# Side-chain swaps in a minibinder against an Anaerolineae immunoglobulin-like protein

The target was a bacterial spore germination immunoglobulin-like domain-containing protein from Anaerolineae, or possibly one domain of it.

Target sequence: MEFFLPEEQDPHLKRLPPEEVRILSLGAEPYPDGRRLRVSLEITPFETRPHLEVTLRDPQGEEVSTVSLVEPMAWKLEFTMHLRGAKTAGEYTLLARLYYPPPLDPDRPQPINLDVPDTDRREVTIPLTPQP

Starting binder: SIRIPLNRILLYLQAFAKNYQENALDEDMRRESVEELRGKIEEGADRVPPEIREKLEAALAAIENAPEDDEDAAKEMFALIEEIEILIGQLPQ

Structure prediction before any mutation:
Amino acid sequence: MEFFLPEEQDPHLKRLPPEEVRILSLGAEPYPDGRRLRVSLEITPFETRPHLEVTLRDPQGEEVSTVSLVEPMAWKLEFTMHLRGAKTAGEYTLLARLYYPPPLDPDRPQPINLDVPDTDRREVTIPLTPQP
Amino acid sequence: SIRIPLNRILLYLQAFAKNYQENALDEDMRRESVEELRGKIEEGADRVPPEIREKLEAALAAIENAPEDDEDAAKEMFALIEEIEILIGQLPQ
Repeated sequence: MEFFLPEEQDPHLKRLPPEEVRILSLGAEPYPDGRRLRVSLEITPFETRPHLEVTLRDPQGEEVSTVSLVEPMAWKLEFTMHLRGAKTAGEYTLLARLYYPPPLDPDRPQPINLDVPDTDRREVTIPLTPQP
Repeated sequence: SIRIPLNRILLYLQAFAKNYQENALDEDMRRESVEELRGKIEEGADRVPPEIREKLEAALAAIENAPEDDEDAAKEMFALIEEIEILIGQLPQ
């Protein structure tokens, strides 16, 4: 599968520095089983691998699941999120945060859900009918 | 300082364990994560104290041997991560 090359192979693909990297698209398709969600995420081709956090929330705003993508190699990503016993039908919220954490501190490990300013974020709503 | 490379490995372990707990890992993500972790651990192997190296290898083995979905496997991963974090914190600057 060709993840990052145009059909004509563009050797001039420009990779951008951290402050220029953005979420270009975010989408999701529910699986027929009503228990899973296929997430598609595209970001600006990057010079430096970013961090991403993708969180699914139910119609009441409660977190259903979260996926953490630490320094992914690709700028077009697909992955699965589970609804994990969510039962409420309605408009779910999928939030993607793109960020670059501060330099690692030799004195303190960094948590994977770092509370730092996002370089970008994108939110979509997705109608879901979960199956327990 | 070996703390920075070790803290980066810890970050990858935490991300894997979290995603495993969320059942968000497909086969490709698991394979890529294992390969990257193994590479990072081997990069610093000569500089890492034996006790930390043993725990890193145990964490990698736990990840490699985990079934597709197992609550006890997830708990083991987080327990090993916590032990490694403590050991890293005990290293001199």

All structures and binding outcomes here were predicted by computer, and none came from an experiment.

## Around the target's proline-rich loop and binder helix 4

The first variant, Glu85→Ile in binder helix 4, had a positive predicted effect. The glutamate had made no lasting contact, whereas isoleucine rested against target Pro109, whose nonpolar ring probably suited a hydrocarbon neighbour. This became the running best.

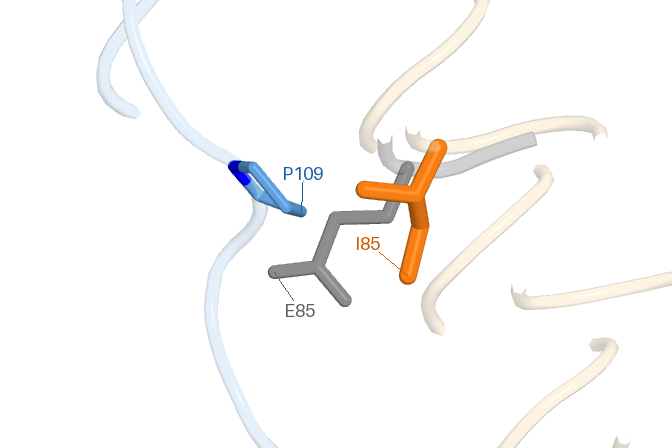
Glu85→Ile beside target Pro109, with the old side chain gray, the new one orange and the target blue. Only one of the repeated predictions is pictured each time, with dashes for its possible hydrogen bonds; the discussion ignores those that don't recur across predictions.

For Asn7→Tyr in helix 1, the predicted effect was negative. Tyrosine kept the contact with target Pro109 and reached Gln110, but gave up asparagine's hydrogen bond to the target Asp105 backbone. The short amide's bond may have been worth more than extra packing.

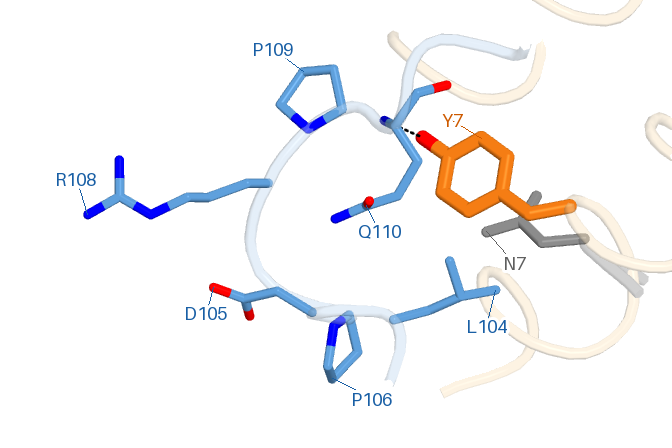
Asn7→Tyr with target Asp105, Pro109 and Gln110.

Ala79→Asp in helix 4 came out neutral. Neither side chain engaged the target steadily, and the swap was not kept.

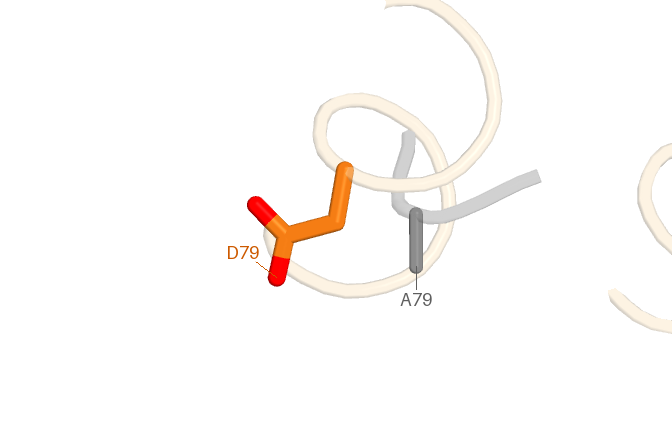
Ala79→Asp, with no target residue near enough to draw.

## Along the target's strands

Arg3→Pro in helix 1 and Glu36→Phe in helix 2 together had a strongly negative predicted effect. Proline lost arginine's contact with target Pro106, while phenylalanine traded a salt bridge with target Arg49 for packing against Met73. Binder Lys40 also ended up near the similarly charged Arg49. Either swap could have been responsible.

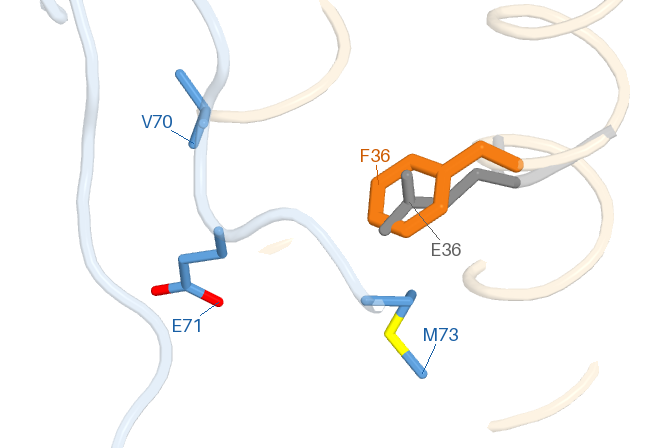
Glu36→Phe with target Val70, Glu71 and Met73, the old binder overlaid on the new pose.

The next variant combined Ala24→Met, in the loop after helix 1, with Asp28→Asn in helix 2, and the predicted effect was strongly positive. Alanine had touched target Val67; the longer methionine lay against His82. Asn28 formed a hydrogen bond to the target Glu78 backbone, where aspartate had lacked a steady partner, perhaps because an amide can donate a bond that a carboxylate cannot. Binder Glu22 and Asn23 also gained bonds to the target Thr66 backbone. Both swaps entered the running best, their separate contributions unknown.

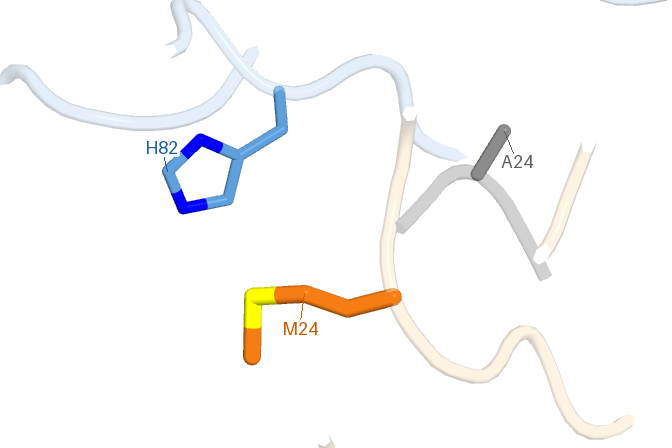
Ala24→Met beside target His82, the old binder overlaid on the new pose.

## The contact faces of helices 1 and 2

Ala15→Glu, in helix 1, produced a large negative predicted effect. Like alanine, glutamate touched target Val70, and it added a hydrogen bond to that residue's backbone. However, the binder shifted, parting its Ile4 from target Pro106 and its Asn19 from target Val67. The site seemed to have little room for a longer side chain.

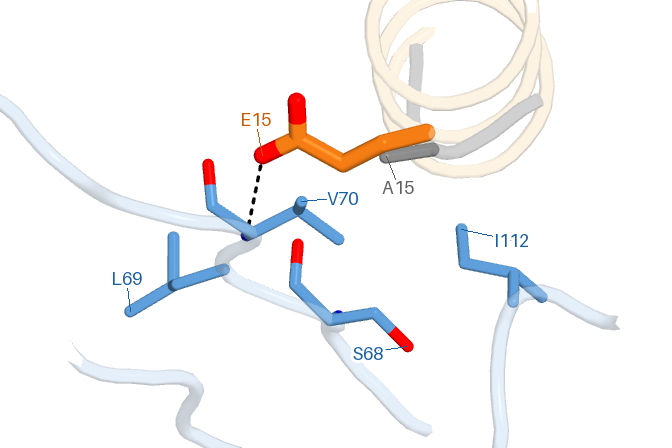
Ala15→Glu among target Ser68, Leu69, Val70 and Ile112.

With Asn7→Glu, the prediction was strongly negative. No reliable bound arrangement emerged, so new contacts could not be read. Losing the amide that bonded to the target Asp105 backbone was a plausible cause, as it had been with tyrosine.

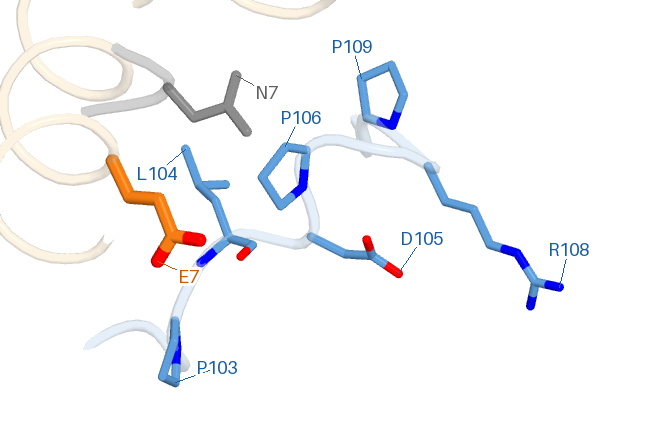
Asn7→Glu near target Leu104, Asp105 and Pro106.

Shortening a helix 2 side chain, Glu32→Asp, gave a positive predicted effect. Glutamate had lain against target Pro72 and Met73 and bonded to the Met73 backbone. Aspartate held no steady contact, and binder Lys40 came close to the like charge of target Arg49. These contacts did not explain the gain, but the swap joined the running best.

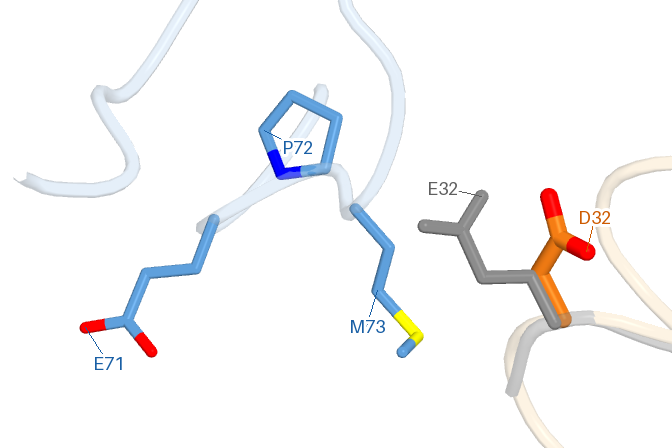
Glu32→Asp with target Glu71, Pro72 and Met73.

The predicted effect of Gln21→Trp, late in helix 1, was strongly negative. The residue's backbone still bonded to target Arg84. Further along the binder, though, Asp26 lost its hold on target Phe79 and Thr80, and Asn28 lost its bond to target Glu78. The bulky ring may have disturbed how this stretch met the strand.

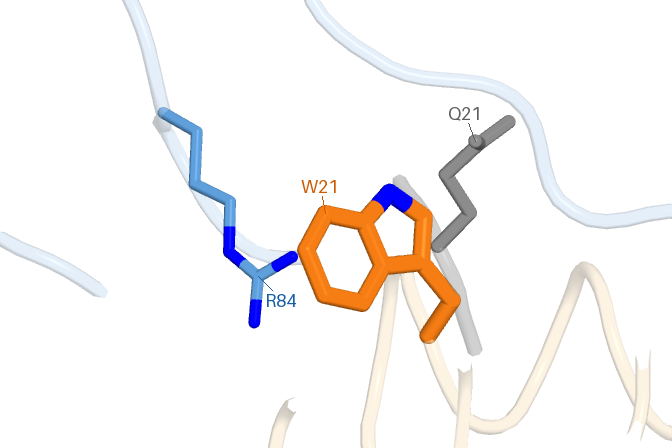
Gln21→Trp beside target Arg84.

Glu36→Gln left the prediction essentially unchanged. The salt bridge with target Arg49 gave way to hydrogen bonds with the target Val70 and Glu71 backbone and packing against Met73. Binder Lys18 also gained a salt bridge with target Glu53. Gains and losses apparently balanced, and the running best kept Glu36.

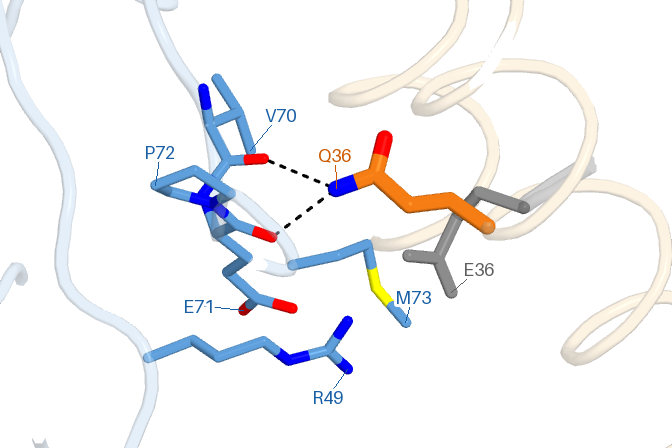
Glu36→Gln with target Arg49, Val70, Glu71 and Met73.

Leu11→Lys in helix 1 was predicted to have a strongly negative effect. Leucine had nestled against target Leu104 and Gln110, whereas the lysine variant could not be placed on the target with confidence. Putting a charge into this largely nonpolar contact was probably costly.

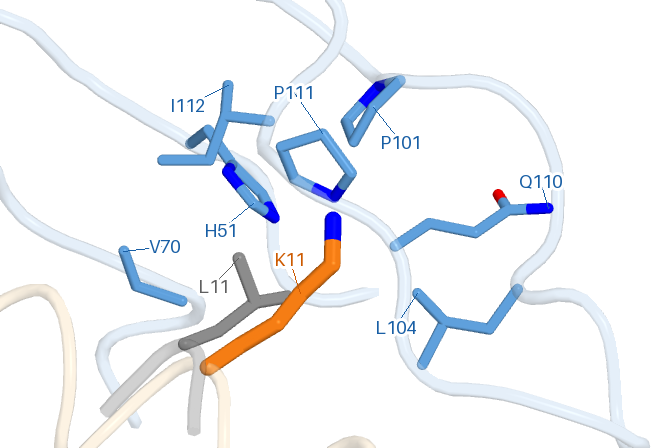
Leu11→Lys among target Val70, Leu104, Gln110 and Ile112.

One helical turn along, Gln14→Trp had a large negative predicted effect. Glutamine had only grazed target Gln110 and Ile112. Tryptophan settled against target Pro111, but binder Ile4, Leu11 and Lys18 lost contact with target Leu104, Gln110 and Ile112, respectively. The ring seemed to win its contact at the expense of the rest of the helix.

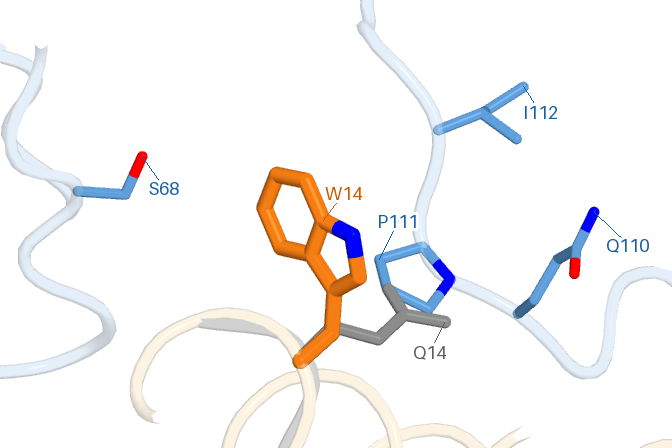
Gln14→Trp near target Gln110, Pro111 and Ile112.

In helix 2, Met29→Tyr proved strongly negative in the prediction. Methionine had packed against both Val67 and Phe79 of the target, while tyrosine touched target Met1 instead. Binder Gln21, Glu22 and Asn23 also lost hydrogen bonds. A flexible, nonpolar chain probably fitted this patch better than a rigid ring.

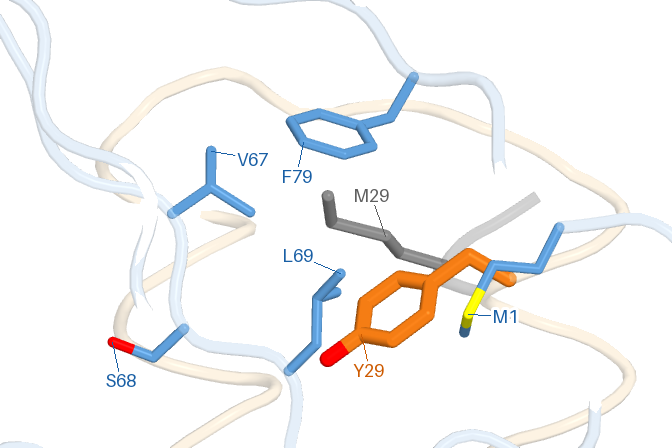
Met29→Tyr with target Met1, Val67 and Phe79.

## Helix 1 from end to end

A strongly negative predicted effect followed Arg3→Met. Arginine had touched target Pro106, and methionine extended that contact along the loop to Pro109. Meanwhile, binder Leu11, Lys18 and Met29 came away from target Gln110, Ile112 and Val67, respectively. Added packing at this end may have compromised the fit elsewhere.

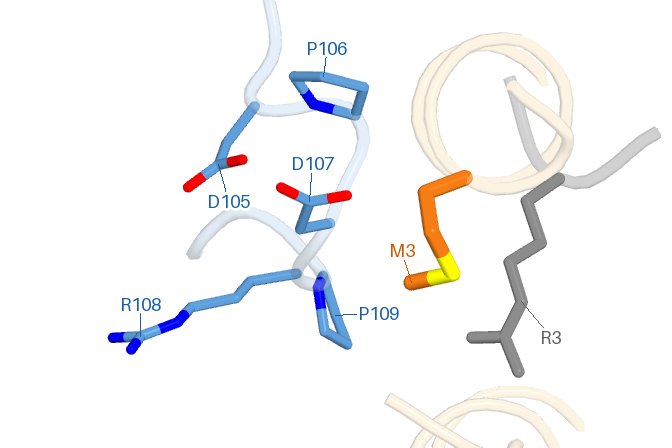
Arg3→Met along target Asp105 to Pro109.

For Ala15→Tyr, the predicted effect was large and negative. Tyrosine kept alanine's contact with target Val70, reached Ser68 and Ile112, and bonded to the Asn113 backbone. Yet binder Ile4 and Leu11 lost packing, and Glu22 lost its bond to target Thr66. As with glutamate, a larger residue gained contacts locally while others were lost, suggesting that alanine's small size let the helix seat properly.

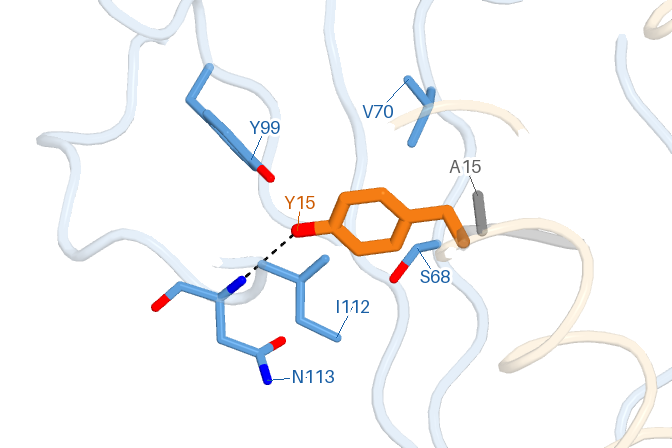
Ala15→Tyr among target Ser68, Val70, Ile112 and Asn113.

Tyr20→Asp had a strongly negative predicted effect. Neither residue made steady contact with the target, so there was no direct explanation. Binder Asn23 lost its bond to target Ser65 and Asp26 left target Phe79, hinting that tyrosine might have supported the binder's own shape.

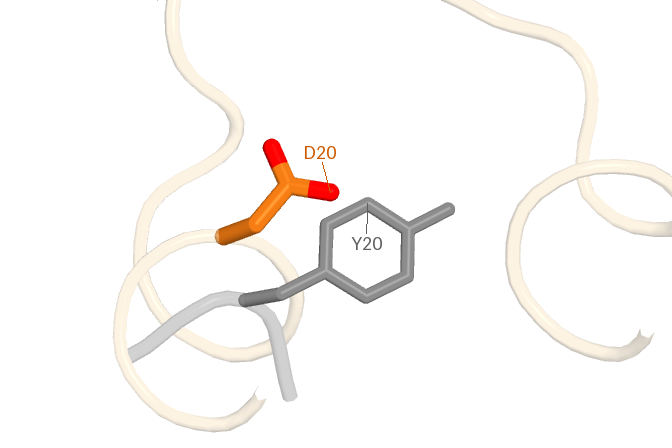
Tyr20→Asp, with no target residue close enough to show.

Pairing Glu22→Asn in helix 1 with Asp69→Asn in a binder loop gave a strongly negative prediction. Asn22 kept the bond to the target Thr66 backbone and removed a like-charge pairing with target Glu63. Asn69 bonded to target Arg84, which aspartate had only brushed. However, binder Gln21 lost its own bond to Arg84, and Asn23 lost those to target Ser65 and Thr66. These losses may have outweighed the charge relief, though neither swap was tested alone.

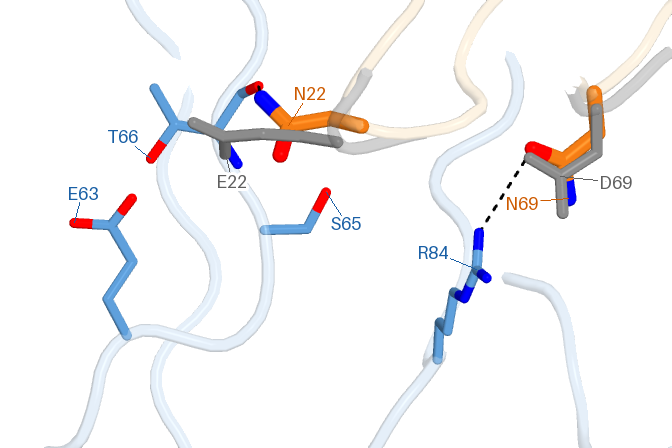
Glu22→Asn and Asp69→Asn with target Glu63, Ser65, Thr66 and Arg84.

## The whole interface

The best design overall carried Glu85→Ile, Ala24→Met, Asp28→Asn and Glu32→Asp. Their combined predicted effect relative to the start was strongly positive, and the interface was modelled with confidence.

Final binder: SIRIPLNRILLYLQAFAKNYQENMLDENMRRDSVEELRGKIEEGADRVPPEIREKLEAALAAIENAPEDDEDAAKEMFALIEEIIILIGQLPQ

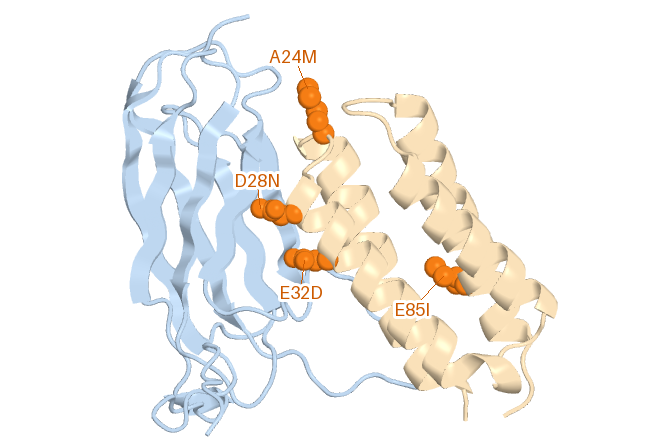
The final complex, with the target pale blue, the binder pale orange and the changed side chains as orange spheres.

At the target's proline-rich loop, the predictions favored nonpolar packing from binder Ile4, Leu11 and Ile85, with Arg3 retained and the short amide of Asn7 bonded to the backbone. Against target Val70, they favored a small residue, Ala15, while binder Arg8 and Tyr12, neither of them varied, paired with target Glu71.

Along the strands, the favored design made hydrogen bonds through binder Asn19, Gln21, Glu22, Asn23, Asp26 and Asn28, many to the target backbone. Flexible Met29 covered target Val67 and Phe79, and Met24, tested only together with Asn28, lay against target His82. Binder position 32 did better with aspartate than glutamate, and position 36 accepted glutamate or glutamine.

The predictions argued against large rings at binder positions 7, 14, 15, 21 and 29, and against the charges tried at 7, 11, 15 and 20. Above all, they favored preserving the fit of helix 1 and the following loop over adding contacts at a single residue.